Fitting a helical minibinder to a YdhG-like domain

A surface of strands and loops that mixes aromatic rings with charged and polar groups poses a double problem. A binder must cover the rings while replacing the hydrogen bonds that polar groups surrender when water leaves. Here that surface belonged to a bacterial YdhG-like domain-containing protein.

Target sequence: MKSPKFNSVEEYLASLDPTKERTLRSVIDLILTQFPELESKMSWNVPNIHRNGKYVVGVCAYKHHLTFSPWSFRVIENFKVRLGKFVLFKNCFQIPVDWEIDEELVKDLVRARLAELD

Starting binder, a three-helix design of 66 residues: QEMTVEELLAALAFLMYHLLSNDDITPEQAKKIRDIYEKVKRLPSPEEIRAAVDEAMDEMQDILNQ

Co-folded model of the target and the binder:
Amino acid sequence: MKSPKFNSVEEYLASLDPTKERTLRSVIDLILTQFPELESKMSWNVPNIHRNGKYVVGVCAYKHHLTFSPWSFRVIENFKVRLGKFVLFKNCFQIPVDWEIDEELVKDLVRARLAELD
Amino acid sequence: QEMTVEELLAALAFLMYHLLSNDDITPEQAKKIRDIYEKVKRLPSPEEIRAAVDEAMDEMQDILNQ
Repeated sequence: MKSPKFNSVEEYLASLDPTKERTLRSVIDLILTQFPELESKMSWNVPNIHRNGKYVVGVCAYKHHLTFSPWSFRVIENFKVRLGKFVLFKNCFQIPVDWEIDEELVKDLVRARLAELD
Repeated sequence: QEMTVEELLAALAFLMYHLLSNDDITPEQAKKIRDIYEKVKRLPSPEEIRAAVDEAMDEMQDILNQ
């Protein structure tokens, strides 16, 4: 059976168990509030955040963890010391489903990605 | 405003690592997903890569439904 297709970020978030929904919604809301020029939309059936059609952040949920990507191999590499407690992939990292959001880390990752787009 | 080939490959890699982080994935599924990424990355031209990316993303996601 194929994964369900979601037509909006709200529909995707509503499909998650409450803990994952709350955490991902909080991350997305933090970013959109702090960077009001960005917008969220679905791409490849997961939430993404864009600036003028360029990808800035991608997030999603799995059974036991969430993922966060600043859409850049270089940003992940530059932050690897600060990301040292997380499981890292080349362009993303895993966060707990009930993560106590490190707001400064999230904002700094977004700023670093936006600087690449400028 | 069209995505470059580099941006399309980054999106495909993002999806690959996202799927590979699934705790329930089998080694066979993981290999199939990596093979799809490598096949697209090795296509000889930007035009072929661009044409293949959307289908590759669907194929990767379908692996977890098998």

All structures and outcomes were computed, not measured. Each step mutated the parent, meaning the best binder so far; mutated residues belong to the binder, and the partners they touch belong to the target.

The first step put valine in place of Ser21 on helix 1. The starting binder had no reliable placement, so the serine had no assignable partners. Predicted association was disfavored relative to the parent. The variant also lacked a reliable placement, leaving the loss unexplained.

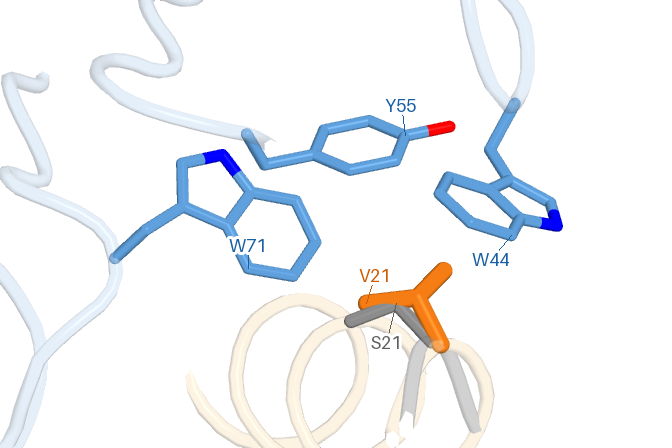
Valine in place of Ser21, with the old binder laid onto the new pose and target Trp44, Tyr55 and Trp71 drawn (old side chain gray, new orange, target blue). These views use one predicted model apiece and draw its polar contacts as dashes; the text goes by what most predictions agree on, which may be fewer bonds.

Next came aspartate in place of Tyr17, another helix 1 residue without known partners. Modelled engagement intensified, and this variant became the parent. A defined complex emerged, with Asp17 lying against target Phe89 and Asn91 and hydrogen-bonding to the backbone and side chain of Asn91. A short carboxylate probably suited this loop's donors better than a bulky ring.

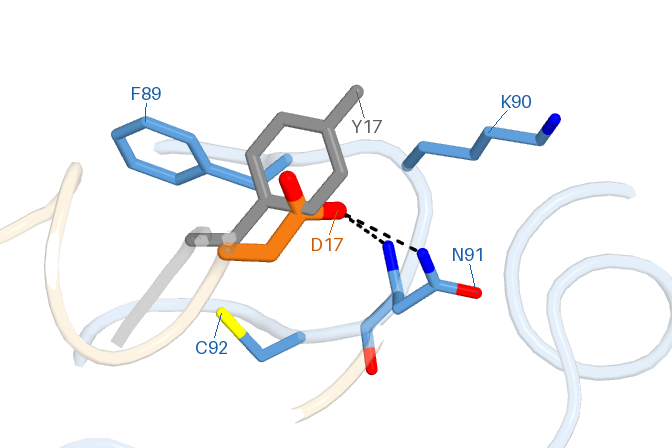
Aspartate in place of Tyr17, with target Phe89, Lys90, Asn91 and Cys92.

The third step combined methionine in place of Glu7, leucine in place of Ala13, alanine in place of Asp23 and proline in place of Asp58. Glu7 and Asp58 had formed salt bridges with target Lys54 and Lys5, Ala13 had grazed Asn91, and Asp23, in a loop, had met His64 and hydrogen-bonded to His65. Predicted recognition was far poorer, and the binder's position became uncertain. Lost carboxylates or a proline within helix 3 could each have been responsible.

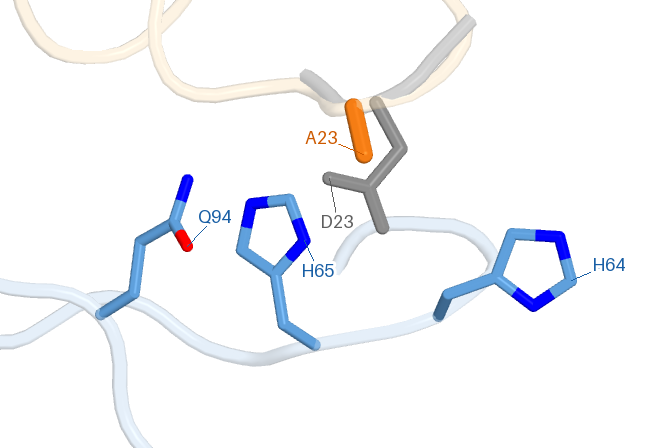
Alanine in place of Asp23, with target His64, His65 and Gln94.

Tyrosine in place of His18 was then tried with phenylalanine in place of Leu20 and valine in place of Asn22. His18 had touched target Cys92 and hydrogen-bonded to Thr67 and, through its backbone, Tyr62. Leu20 had brushed Phe89, and Asn22 had rested on Tyr62. Computed association was less favorable, with no dependable pose. Larger rings may have crowded the interface, though no mutation was isolated.

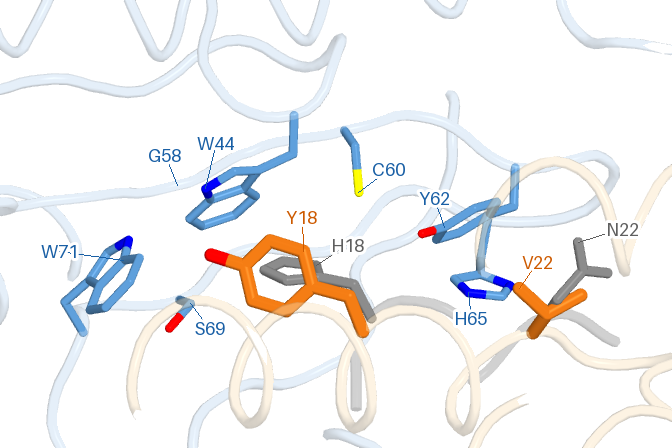
Tyrosine in place of His18 and valine in place of Asn22, with target residues including Trp44, Cys60, Tyr62 and His65.

The fifth step put valine in place of both Ile25 and Ile49, which had no lasting target contacts, and methionine in place of Gln61, which had hydrogen-bonded to target Ser3 and the Trp44 backbone. Predicted engagement faded and the pose became doubtful. Methionine lacks glutamine's amide, but the smaller valines might also have loosened the binder's fold.

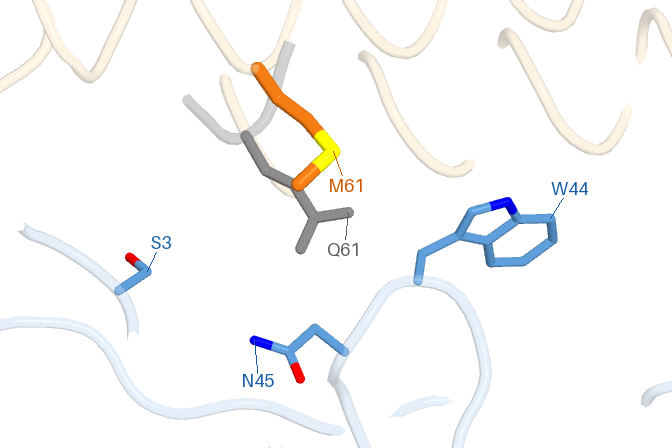
Methionine in place of Gln61, with target Ser3, Trp44 and Asn45.

Threonine in place of Glu7 altered only the partner of target Lys54. Modelled recognition was poorer, and no clear arrangement survived. Threonine is short and uncharged, so the result suggested that the salt bridge helped to position helix 1.

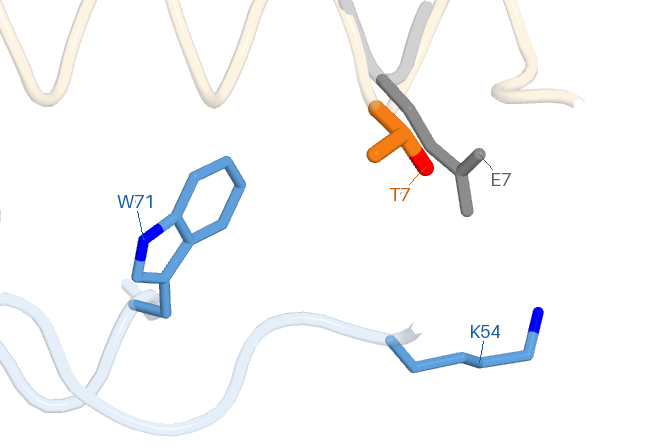
Threonine in place of Glu7, with target Lys54 and Trp71.

The seventh step put asparagine in place of Phe14, whose ring had lain against target Trp71 and Asn91. Predicted association was favored over the parent, and the mutation was kept. Asn14 still touched Trp71 and added a hydrogen bond to Ser69, while the binder's Asn65 reached target Met1. The small amide apparently satisfied a hydroxyl that a phenyl ring could not.

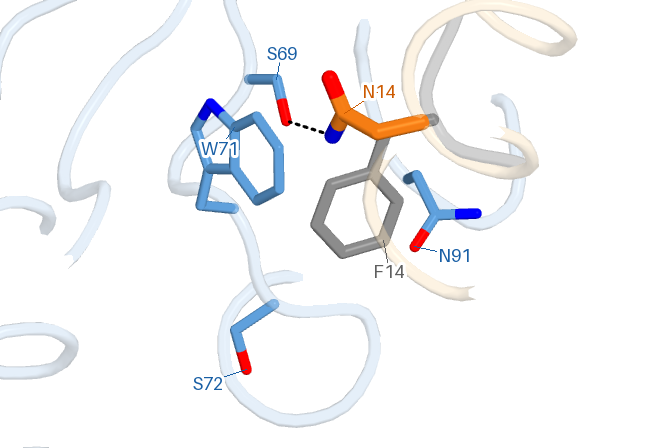
Asparagine in place of Phe14, with target Ser69, Trp71, Ser72 and Asn91.

Glutamate in place of Ser21 followed, alongside serine in place of Asp23, lysine in place of Met57 and glutamate in place of Asp62. Ser21 had touched target Phe89 and bonded through its backbone to Gln94, and Asp23 had held His64 and His65. Met57 had covered Trp44, while Asp62 had paired with Lys2 and bonded to the Ser3 backbone. Computed engagement fell sharply, leaving no credible placement. New charges beside aromatic rings were one possible cause among several.

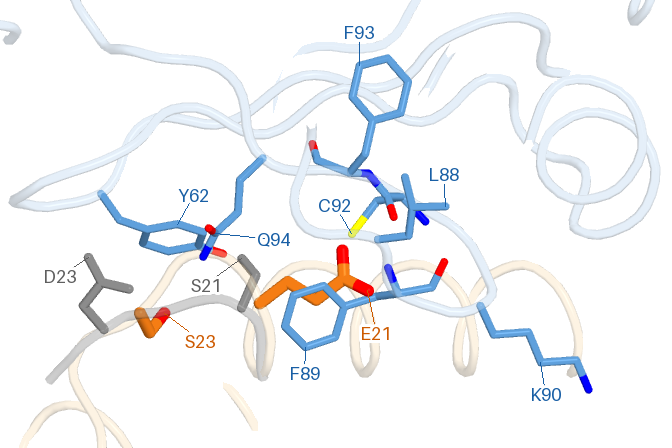
Glutamate in place of Ser21 and serine in place of Asp23, with the variant laid onto the parent's pose and target residues including Tyr62, Phe89 and Gln94.

The ninth step introduced arginine in place of Glu7, phenylalanine in place of Asp17, aspartate in place of Ser21 and glutamate in place of Asp54. The old residues had respectively paired with target Lys54, bonded to Lys90 and Asn91, met Phe89 and Gln94, and skimmed Trp44. Predicted recognition was much poorer, without a settled pose. Arginine would be expected to repel Lys54, and phenylalanine could not replace aspartate's hydrogen bonds.

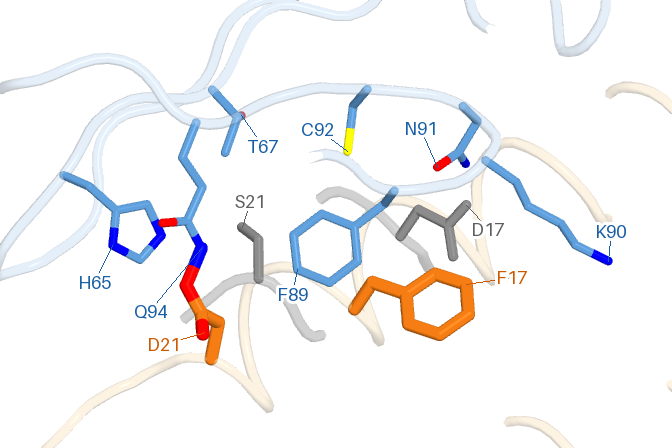
Aspartate in place of Ser21 and phenylalanine in place of Asp17, with target residues including Thr67, Phe89, Lys90 and Asn91.

Valine in place of Leu15 was next combined with arginine in place of His18 and histidine in place of Met57. Leu15 had only skimmed target Trp44, Met57 had rested on it, and His18 had contacted Val59, Tyr62 and Thr67. Modelled association was favored, making this the parent. Val15 now leaned on Trp44, and Arg18 and His57 both hydrogen-bonded to its backbone. Arg18 also lay along Val46 and Cys60, His57 touched Trp44 and Asn45, and the binder's Ser21 bonded to Thr67, although Gln61 lost its bond to Trp44. Engaging both ring and backbone of the tryptophan plausibly helped, but the credit could not be divided.

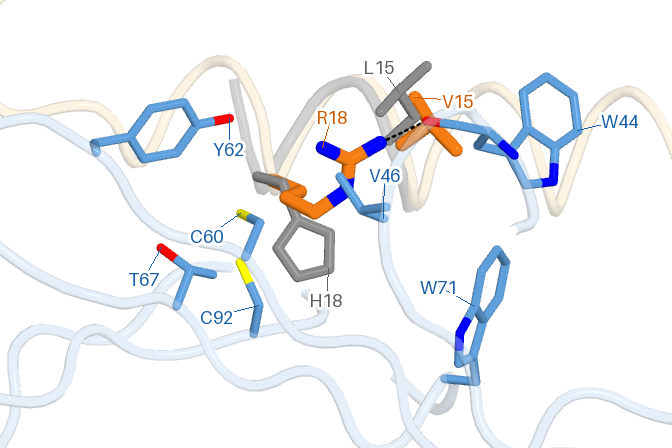
Arginine in place of His18 and valine in place of Leu15, with target residues including Trp44, Val46, Cys60 and Tyr62.

The eleventh step put leucine in place of Ala11, arginine in place of Asn14, lysine in place of Leu20 and leucine in place of Val53. Ala11 had sat against target Trp44 and Trp71, Asn14 had bonded to Ser69 beside Trp71, Leu20 had grazed Phe89, and Val53 had touched Trp44. Predicted engagement weakened greatly, and the placement was no longer trustworthy. Larger side chains around the tryptophans may have held the helices away.

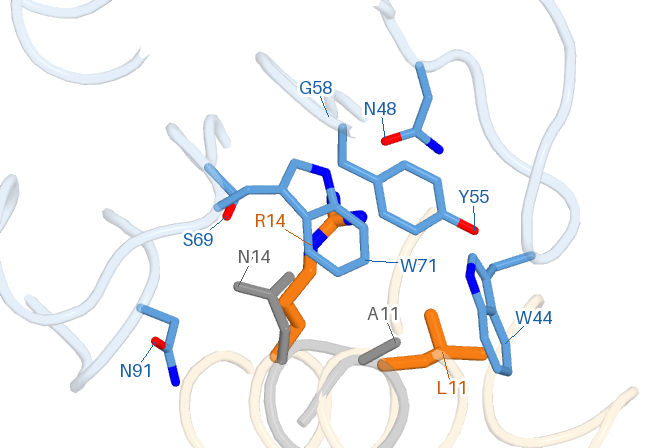
Arginine in place of Asn14 and leucine in place of Ala11, with the variant laid onto the parent's pose and target residues including Trp44, Ser69 and Trp71.

Phenylalanine in place of Leu19 changed a residue that had only brushed target Tyr62. Computed recognition was essentially intact, and the parent was retained. The ring made the same glancing contact, suggesting a position at the rim of the interface.

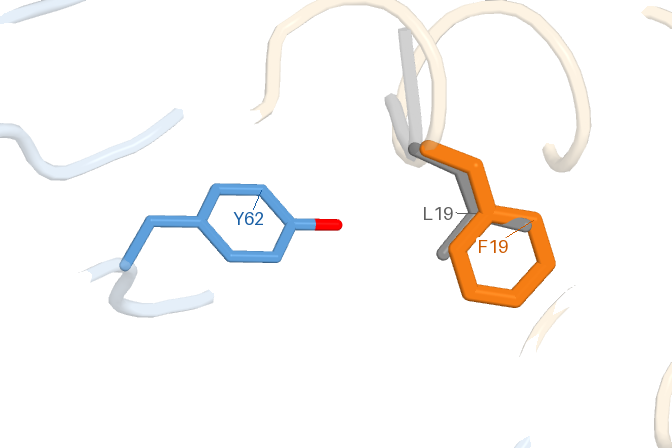
Phenylalanine in place of Leu19, with target Tyr62.

The thirteenth step brought isoleucine in place of Ala11 and histidine in place of both Asp17 and Leu19. These had contacted, in order, the target's Trp44 and Trp71, Lys90 and Asn91, and Tyr62. Predicted association was strongly disfavored. Ile11 additionally reached Tyr55 and His19 bonded to Tyr62, but His17 touched Phe73, Lys90 and Asn91 without hydrogen bonds, and Ser21 lost its bond to Thr67. The new contacts seemingly could not repay those losses.

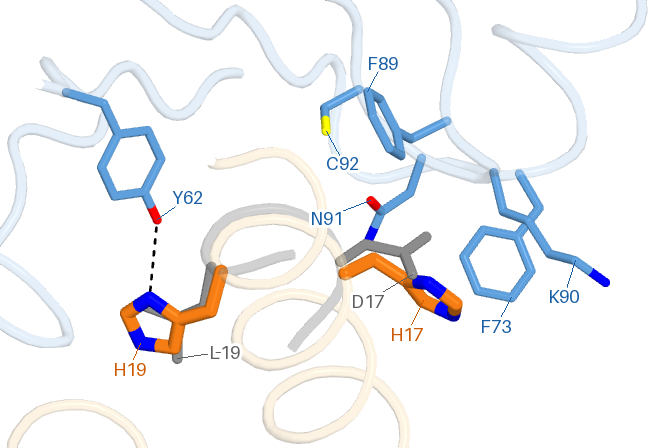
Histidine in place of Asp17 and Leu19, with target residues including Tyr62, Phe73, Lys90 and Asn91.

Then came proline in place of Leu19, serine in place of both Asn22 and Asp23, and asparagine in place of Asp62. Leu19 and Asn22 had bordered target Tyr62, Asp23 had met His65 and bonded to Gln94, and Asp62 had grazed Lys2. Modelled engagement faded badly, and the pose was unresolved. Proline may have distorted helix 1, compounding the loss of the loop's carboxylate.

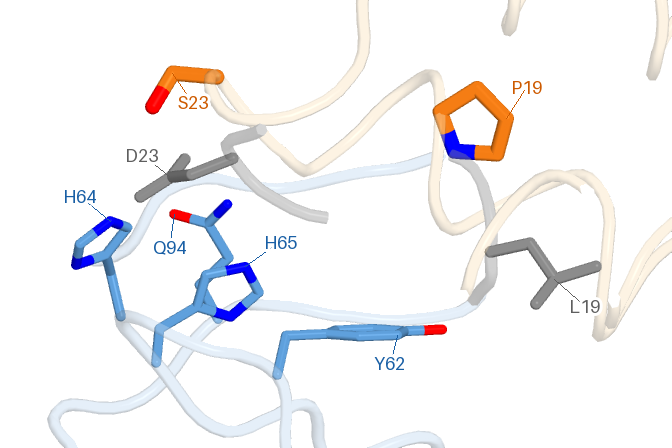
Serine in place of Asp23 and proline in place of Leu19, with the variant laid onto the parent's pose and target Tyr62, His64, His65 and Gln94.

The fifteenth step put serine in place of Gln1, alanine in place of Asn22, phenylalanine in place of Tyr37 and glutamate in place of Gln61. Gln1 and Tyr37 had no persistent partners, Asn22 had rested on target Tyr62, and Gln61 had bonded to Asn45. Predicted recognition was better, and all four were carried forward. Ala22 still touched Tyr62, and Glu61 kept the bond while settling against Asn45. These modest changes did not clearly explain the gain.

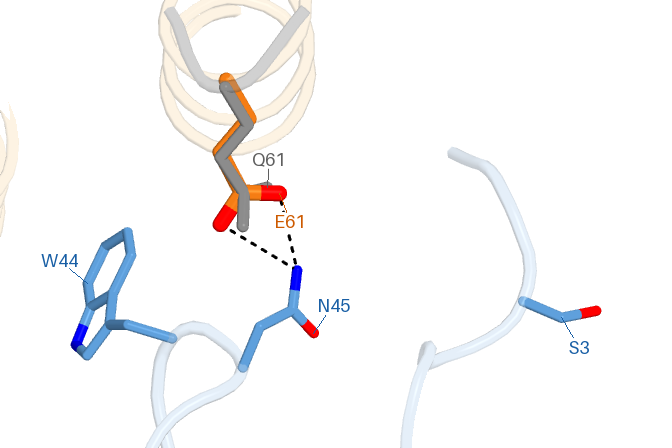
Glutamate in place of Gln61, with target Ser3, Trp44 and Asn45.

Isoleucine in place of Leu19 was then joined by threonine in place of Asp23 and serine in place of Glu61. Leu19 had skimmed target Tyr62, Asp23 had lain along Lys63 and bonded to His65 and the His64 backbone, and Glu61 had held Asn45. Computed association was disfavored. Ile19 still skimmed Tyr62, but Thr23 merely touched His65, and Ser61 left Asn45, bonding through its backbone to Ser3. The hydroxyls were probably poor substitutes for the carboxylates.

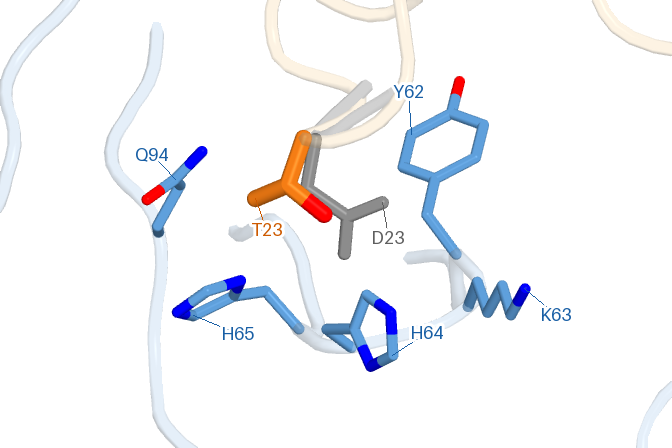
Threonine in place of Asp23, with target Tyr62, Lys63, His64, His65 and Gln94.

The seventeenth step again put phenylalanine in place of Leu19, at the edge of target Tyr62. Predicted engagement remained about steady, so the parent stood. The ring again made little contact, and small gains and losses elsewhere seemed to cancel.

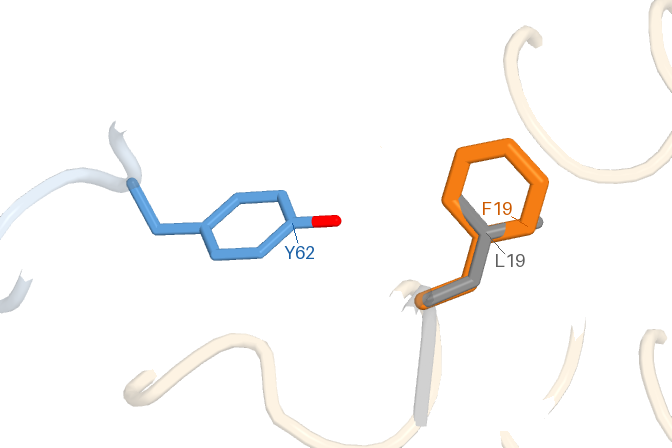
Phenylalanine in place of Leu19 in the newer parent, with target Tyr62.

The best design was the product of the fifteenth step. It carried Ser1, Asn14, Val15, Asp17, Arg18, Ala22, Phe37, His57 and Glu61, and had a confidently modelled interface and far better predicted binding than the start.

Final sequence: SEMTVEELLAALANVMDRLLSADDITPEQAKKIRDIFEKVKRLPSPEEIRAAVDEAHDEMEDILNQ

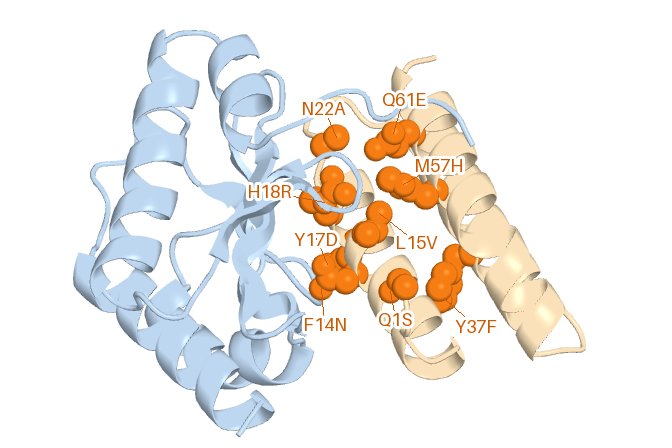
The final complex, with the target pale blue, the binder pale orange and side chains that differ from the start as orange spheres.

The predictions favored a binder whose first helix presented well-matched polar groups. Single mutations supported Glu7 opposite target Lys54, Asp17 at the Lys90 and Asn91 loop, Asn14 between Ser69 and Trp71, and, less firmly, serine over valine at position 21, near Thr67. Combined mutations pointed to compact Ala11, Val15 and Val53 around target Trp44, Arg18 and His57 as donors to its backbone, Asp23 at His64 and His65, and Glu61 at Asn45. Position 19 accepted leucine or phenylalanine. The predictions argued against rings at positions 14 and 17, removal of the charge at 7 and, more tentatively, loss of Asp23, extra bulk at 11, acids at 21 and proline within the helices.